The target was protein NATD1 from Meloidogyne, or possibly one domain of it: MCNNKMLNFYTSKLSTGNNGYRILIEMASRIVEHNIKNLFFFIRLADKNQAILEYKKLPNQILELYHTEVPKEFGGKGIAKDLVKGAFRYCIDNNYKIYPTCSYVQKYSKDLATEEEKKIVVTDLK

The starting design was a three-helix minibinder of 66 residues: VDEDRIRRLLRRFFRVYFRQYFGRDEEEIEEAAERGAEEALRGVKDEEERRRLLEALEEIDRRIRQ

The two are predicted to dock like this:
């Protein structure tokens, strides 16, 4: 189910001429990419910076999300939340479960995760 | 400034962006991307804004691909 509020919010900001290209730049800074070879998710940021979420592959289709790093000048803007949400989307779509050992991912799983996202969280490997 | 190129770049950008939120529903993603591109183009007032938008989109596209 598509969230029309989100699409309308972005298109409304674009159509009012309220720095439309800045809105696009901000949206681009929210795209989560996945380096499958080196086992991390990342978001490209301004000035060649990036935010990163590293993981390990564990047995039985489990990804251990163990390290989240956002450059401090980009903190407080929900970038870590976007990283984690992207990792959850990937895992849901590919039938992985998430074992969160990073404190931020643990907090996300407790406080921010949707019901769909919570279903794939494991807290005990045995 | 080439409006068709702007539209193509906008659709590519919005497809990548909306895939994060819509998952693998390709029909929903394509519809949202097409609407997003048309709305963004509708907001452009003159040729200078169109040129700046194209420059921003070219930079975004390079980042998305590498």
């Amino acid at each position: 189910m598509c969230n029309n509020k989100m699409l309308n919010f972005y298109t409304s900001k674009l159509s009012t001429g309220n720095n439309g290209y800045r809105i696009l730049i901000e949206m681009a800074s929210r795209i989560v990419e996945h380096n499958i070879k080196n086992l991390f998710f990342f978001i490209r940021l301004a000035d060649k910076n990036q935010a990163i979420l590293e993981y390990k592959k564990l047995p039985n289709q489990i990804l251990e999300l163990y390290h989240t790093e956002v450059p401090k000048e980009f903190g407080g803007k929900g970038i870590a939340k976007d990283l984690v949400k992207g990792a959850f989307r990937y895992c849901i779509d590919n039938n992985y479960k998430i074992y969160p050992t990073c404190s931020y991912v643990q907090k996300y799983s407790k406080d921010l995760a949707t019901e769909e996202e919570k279903k794939i969280v494991v807290t005990d490997l045995k | 400034v080439d409006e068709d190129r702007i539209r193509r770049l906008l659709r590519r950008f919005f497809r990548v962006y909306f895939r994060q939120y819509f998952g693998r529903d390709e029909e929903e993603i394509e519809e949202a991307a097409e609407r997003g591109a048309e709305e963004a183009l509708r907001g452009v007032k003159d040729e200078e804004e169109r040129r700046r938008l194209l420059e921003a989109l070219e930079e975004i596209d390079r980042r998305i691909r590498q």

The site was largely helical, with a hydrophobic core formed by target Leu24, Met27, Ala28 and Ile31. The binder's first helix covered it with Leu10, Phe13, Phe14, Val16 and Tyr17, while its Gln20 hydrogen-bonded to the target backbone. The second helix lay along target Leu7, Thr11 and Leu14, and the third reached target Ala28, Ile31 and Arg44. None of these binders was made or assayed; all structures and binding effects were computed.

Glu28→Asp with Arg35→Glu, both in the second helix, strengthened predicted binding. Glu28 had no lasting partner, whereas Asp28 grazed target Cys2, Asn3 and Met6. Binder position 35 stayed against target Leu7 despite its reversed charge. The binder also shifted: its Tyr17 left target Tyr10 for target Phe9 and Ile31, and its Phe14 took up contact with that tyrosine. The reseating may explain the gain, though neither mutation could be credited alone. Both were kept.

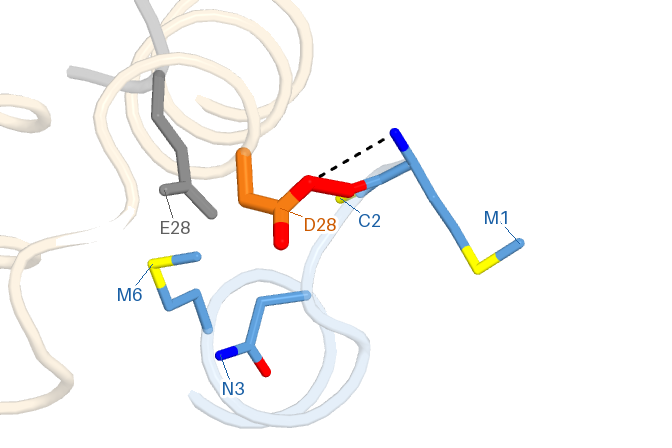
Glu28→Asp, with the old side chain in gray, the new one in orange, and target Met1, Cys2, Asn3 and Met6 in blue. In every panel, a dashed line is a polar contact in that particular model; the text counts only contacts that most of the models share.

Consider Ala32→Gly with Arg63→Phe, in the second and third helices. The pair hurt predicted binding and was dropped. Ala32 had rested on target Met6, and Arg63 had made a hydrogen bond to the backbone of target Ala28 and a salt bridge to target Glu33. The mutant could not be placed reliably, so its contacts were unknown. Phenylalanine cannot supply those polar interactions and glycine tends to loosen a helix, so either could have contributed.

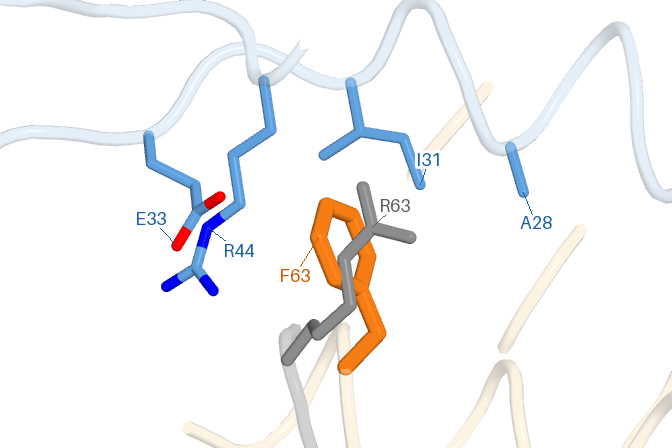
Arg63→Phe, with target Ala28, Ile31, Glu33 and Arg44.

Taken alone, the Phe14→Leu mutant was predicted to bind less tightly than the best design so far. From the first helix, the phenyl ring had spanned target Tyr10, Leu24 and Met27; the leucine met only target Leu14, and neighbouring binder aromatics changed partners. The ring's breadth probably helped it bridge that patch, and Phe14 stayed.

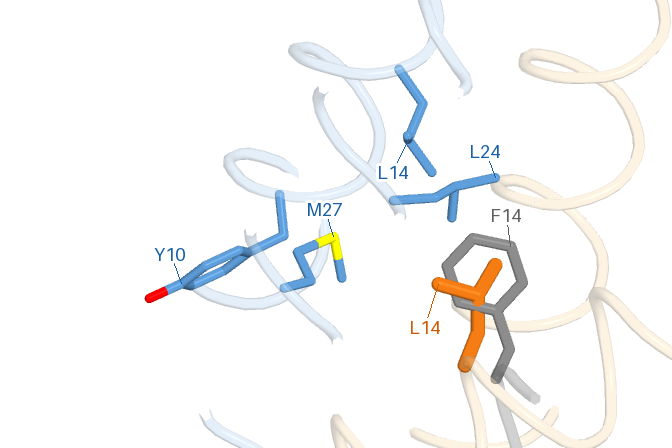
Phe14→Leu among target Tyr10, Leu14, Leu24 and Met27.

With Glu31→Val and Ala32→Tyr in its second helix, the binder was expected to bind less avidly. Glu31 had made no consistent contact, while Ala32 had sat against target Met6. No trustworthy placement emerged for the mutant. Tyrosine may have been too large for the alanine's space, and valine is a poorer helix former than glutamate, but the two effects could not be separated. Neither mutation was retained.

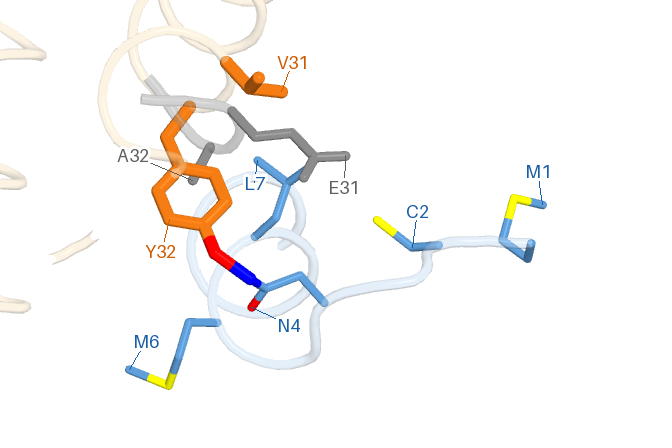
Ala32→Tyr and Glu31→Val, with target Met1, Cys2, Asn4, Met6 and Leu7.

With Tyr21→Gln in place in the first helix, the modelled binder bound better. The tyrosine had hydrogen-bonded to the backbone of target Arg30 and leaned on target Asp82. Glutamine instead hydrogen-bonded to that aspartate. An amide plausibly suited this charged spot better than an aromatic ring did, and the mutant became the best design so far.

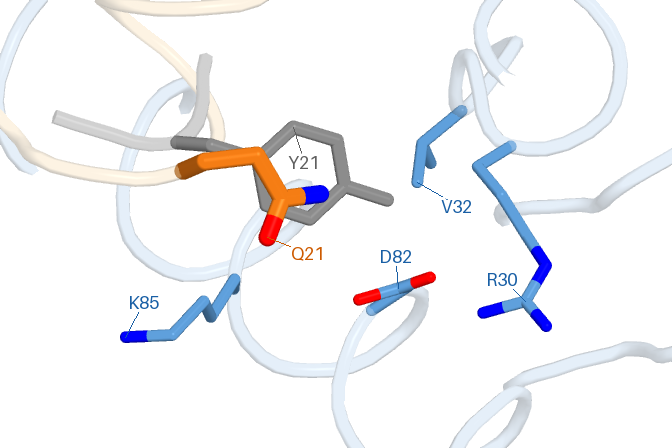
Tyr21→Gln beside target Arg30, Val32, Asp82 and Lys85.

Owing to Arg19→Gln in the first helix and Gln66→Val at the C terminus, the predicted complex weakened. Arg19 had formed a salt bridge with target Asp93 and lain against target Arg89, despite their like charges. Gln66 had only brushed target Glu33 and Arg44. Neither replacement held a contact. The lost salt bridge was the likelier cause, although it was not isolated, and the pair was discarded.

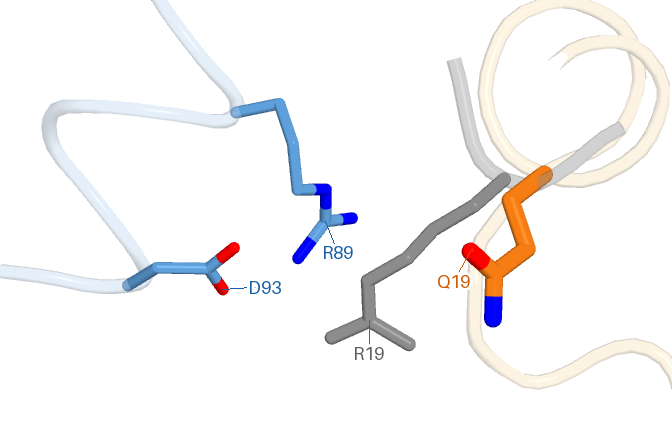
Arg19→Gln, with target Arg89 and Asp93.

Ala56→Glu, in the third helix, left predicted binding about the same. Alanine had touched target Tyr21, and glutamate reached target Ile25 as well. Any benefit from the longer side chain may have been offset by bringing a charge near nonpolar surface. The mutation was not carried forward.

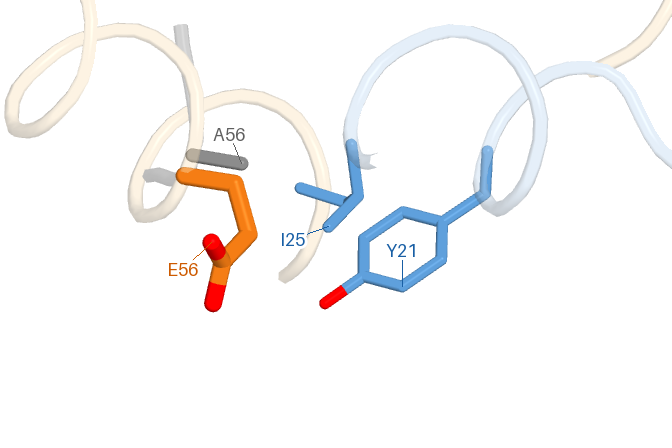
Ala56→Glu beside target Tyr21 and Ile25.

Take Leu10→Tyr, in the first helix. It made little difference to predicted binding. Both side chains lay on target Leu24. In the mutant, binder Arg52 gained target Tyr21, and binder Leu57 and Ile60 gained target Leu24. However, binder Phe14 lost that leucine, and binder Gln20 lost its hydrogen bond to target Arg30. The changes may have cancelled, and Leu10 remained.

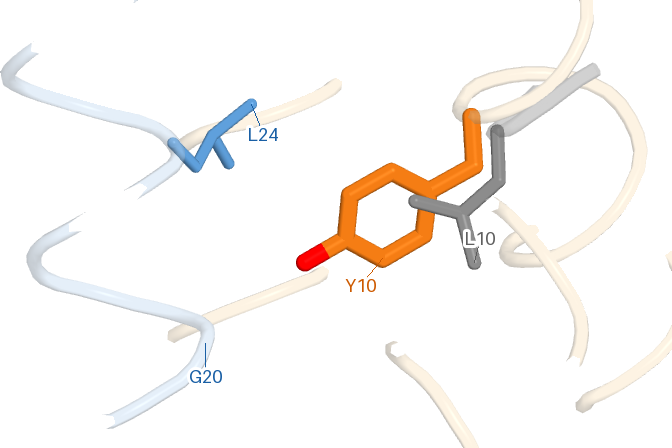
Leu10→Tyr, with target Gly20 and Leu24.

Taken as a whole, the mutant carrying Phe13→Leu, Asp28→Glu and Ala56→Met, one in each helix, was predicted to bind more tightly than the best design so far. Leu13 kept target Leu24 and Ala28 but gave up target Met27 and Ile31. Binder position 28, restored to glutamate, traded target Cys2 for a light touch on target Met6. Met56 extended the alanine's contact with target Tyr21 to target Leu24 and Ile25.

Methionine offered reach without the charge that glutamate had brought there. That may have outweighed the losses, which included binder Arg63's hydrogen bond and salt bridge, but no mutant isolated its share. All three mutations went forward.

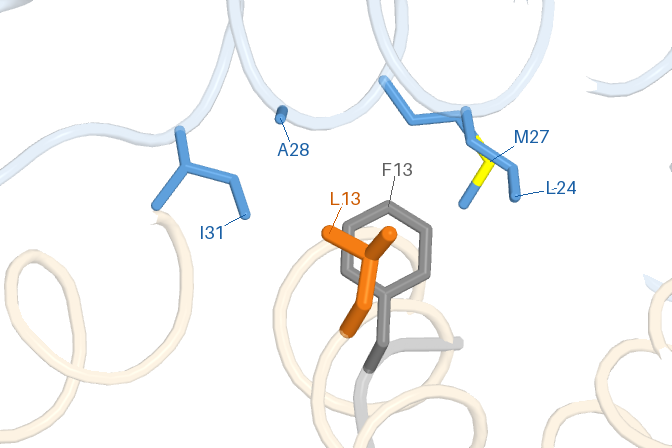
Phe13→Leu, with target Leu24, Met27, Ala28 and Ile31.

With Gly36→Leu in the second helix and Val44→Ile in the following loop, the binder was expected to bind far less avidly. Gly36 had just skimmed target Tyr10, whereas leucine pressed against target Leu7, Tyr10, Thr11 and Leu14. Ile44 brushed target Tyr21 and Leu24, where valine had no regular partner. Meanwhile binder Leu13, Arg19 and Gln20 lost their packing against target Leu24, Arg89 and Gly86, respectively. Added bulk seemed to disturb the first helix's seating, and the pair was rejected.

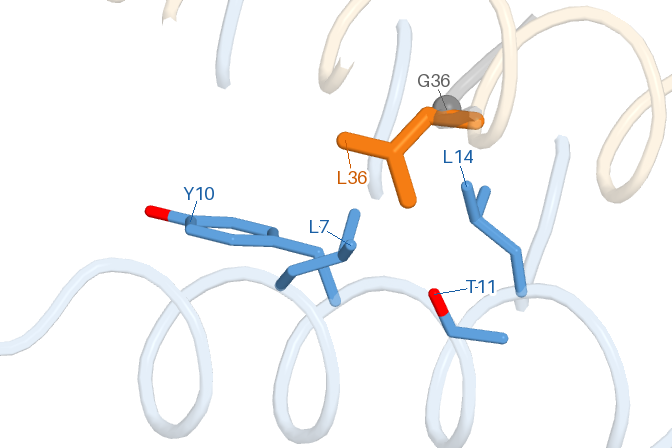
Gly36→Leu facing target Leu7, Tyr10, Thr11 and Leu14.

With Gly36→Leu and the third-helix mutation Ile64→Val in place, the modelled binder bound far worse. Here Leu36 engaged only target Tyr10, and Val64 kept the isoleucine's contact with target Ile31. Binder Leu13 came away from target Leu24 and Ala28, and binder Val16 from target Ile31. Suspicion fell on Leu36, which this mutant shared with the previous one. Neither mutation was adopted.

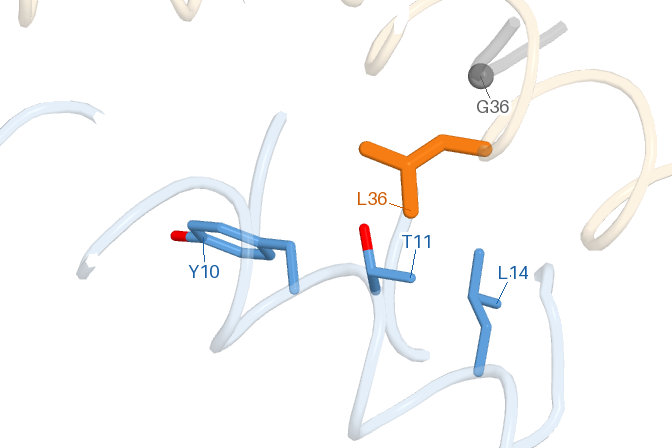
Gly36→Leu, with target Tyr10, Thr11 and Leu14.

Owing to Phe14→Leu together with Ile64→Val, the computed complex weakened. Binder Leu14 held target Leu24 and Met27 but missed target Tyr10, while Val64 still met target Ile31. The binder shifted, its Leu13 and Met56 both losing target Leu24 and its Gln20 losing the hydrogen bond to target Arg30. This agreed with the earlier cost of removing the Phe14 ring alone, and the best design so far stood.

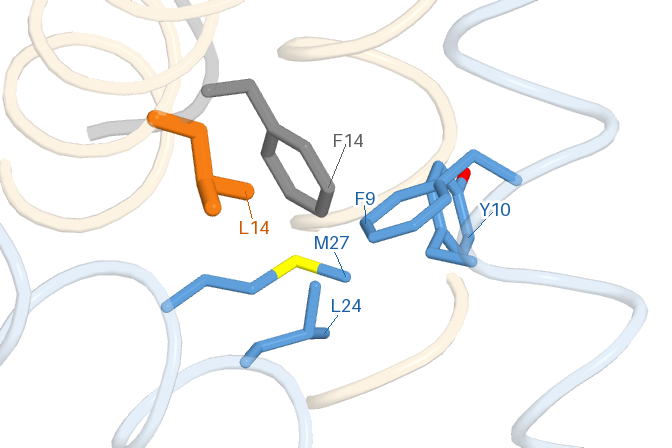
Phe14→Leu among target Phe9, Tyr10, Leu24 and Met27.

Gln20→Tyr, in the first helix, greatly weakened predicted binding. Glutamine had hydrogen-bonded to the backbone of target Arg30 and Val32 while fitting against target Val32 and Gly86. With tyrosine, no dependable binding mode was found. A slim amide that both donates and accepts hydrogen bonds is well suited to exposed backbone, and a bulky phenol probably could not reproduce that geometry. Gln20 stayed.

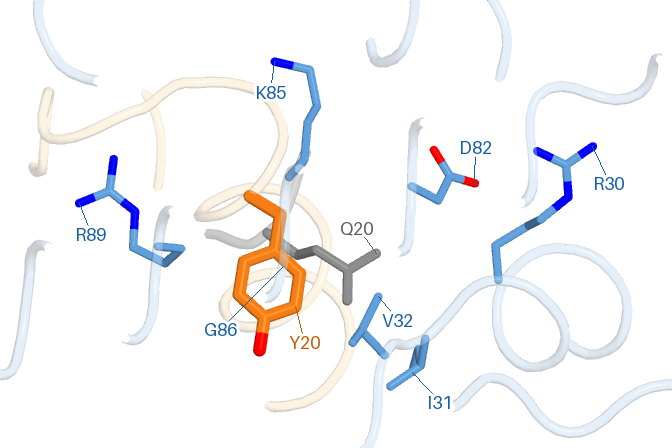
Gln20→Tyr, with target residues including Arg30, Val32, Asp82 and Gly86.

Now consider Val16→Ile in the first helix, combined with Gly36→Leu and Val44→Ile. The set badly hurt predicted binding and was dropped. Ile16 touched target Ile31 as valine had, and Ile44 newly grazed target Gly20, Tyr21 and Leu24. Leu36 replaced glycine's faint contact with packing against target Leu7, Tyr10 and Thr11. Binder Leu13, Arg19 and Gln20 lost the same contacts as in the mutant lacking Ile16, so the extra methylene apparently offered no rescue.

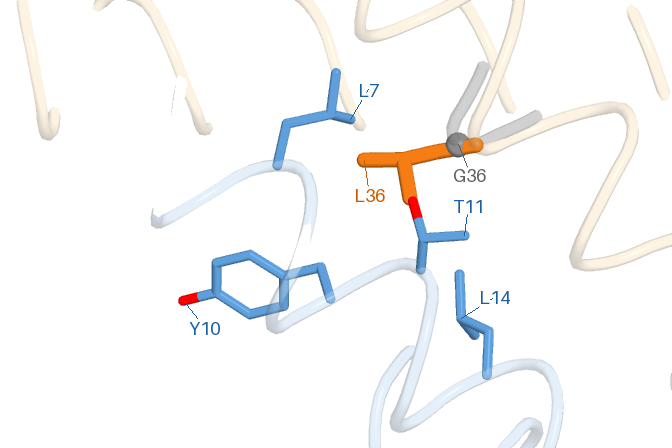
Gly36→Leu beside target Leu7, Tyr10, Thr11 and Leu14.

Taken as a pair, Val44→Ile and Ile64→Val were predicted to give tighter binding than the best design so far. Unlike the valine it replaced, Ile44 lightly touched target Tyr10, Gly20, Tyr21 and Leu24, while Val64 eased away from target Ile31. Binder Tyr17 gained that isoleucine, and binder Glu31 and Ala40 gained target Leu7 and Leu24, respectively. Together the small size changes may have let the helices settle more closely. Both were kept, and their earlier poor showings probably reflected the mutations that had accompanied them.

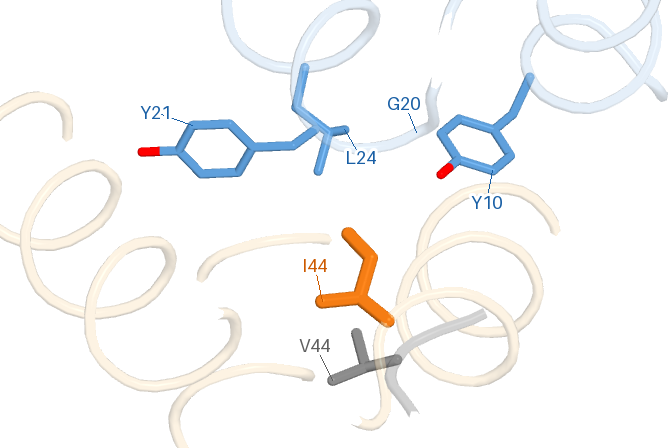
Val44→Ile, with target Tyr10, Gly20, Tyr21 and Leu24.

With Gly36→Leu alone added to that design, the binder was expected to bind far less avidly. Leucine lay against target Leu7 and Tyr10, where glycine had scarcely reached the tyrosine. Binder Leu13 again lost target Leu24 and Ala28, and binder Val16 lost target Ile31. The leucine was thus sufficient for the large penalty, perhaps by acting as a wedge that lifted the first helix from the hydrophobic core. Gly36 was retained.

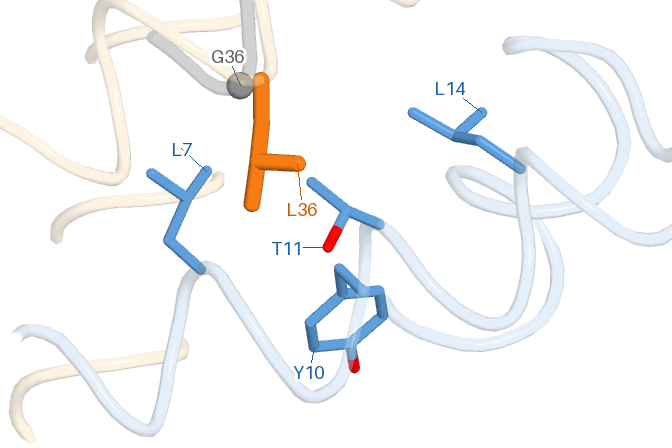
Gly36→Leu, with target Leu7, Tyr10, Thr11 and Leu14.

The best design overall had this sequence: VDEDRIRRLLRRLFRVYFRQQFGRDEEEIEEAAEEGAEEALRGIKDEEERRRLLEMLEEIDRRVRQ

It differed from the start by Phe13→Leu, Tyr21→Gln, Arg35→Glu, Val44→Ile, Ala56→Met and Ile64→Val, position 28 having returned to glutamate. Its interface was modelled with confidence, and its predicted binding was far better than the starting design's.

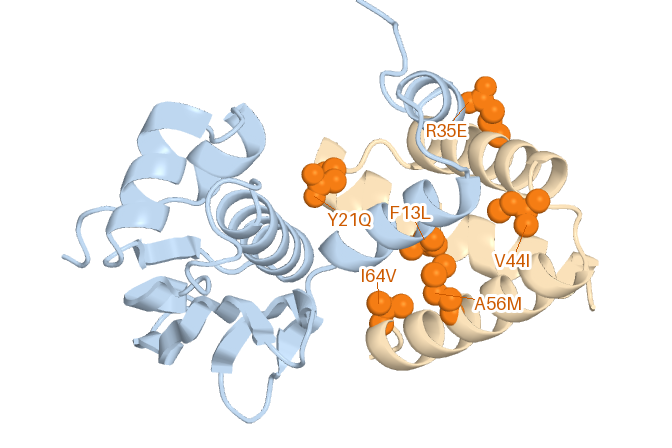
The whole final complex, with the target in pale blue, the binder in pale orange, and side chains that differ from the start as orange spheres.

Against this target, the predictions favored a hydrophobic first-helix face, made of binder Leu10, Leu13, Phe14, Val16 and Tyr17, over target Leu24, Met27, Ala28 and Ile31. Binder position 14 did better with an aromatic ring, position 13 accommodated leucine, and position 10 accepted leucine or tyrosine. Further along that helix they favored matched polar groups: Gln20 for the backbone of target Arg30 and Val32, Gln21 for target Asp82, and probably Arg19 for target Asp93. Nonpolar Ile44 and Met56 near target Leu24 were favored too, as were binder Glu35 and Val64, though each only within a combination.

The predictions argued most strongly against leucine at binder position 36 and tyrosine at position 20. More tentatively, they supported keeping the binder's small Ala32 against target Met6. Above all, they favored a second helix that lay low over the target, with glycine opposite target Tyr10, and a first helix that kept both its hydrophobic seat and its hydrogen bonds to the target backbone.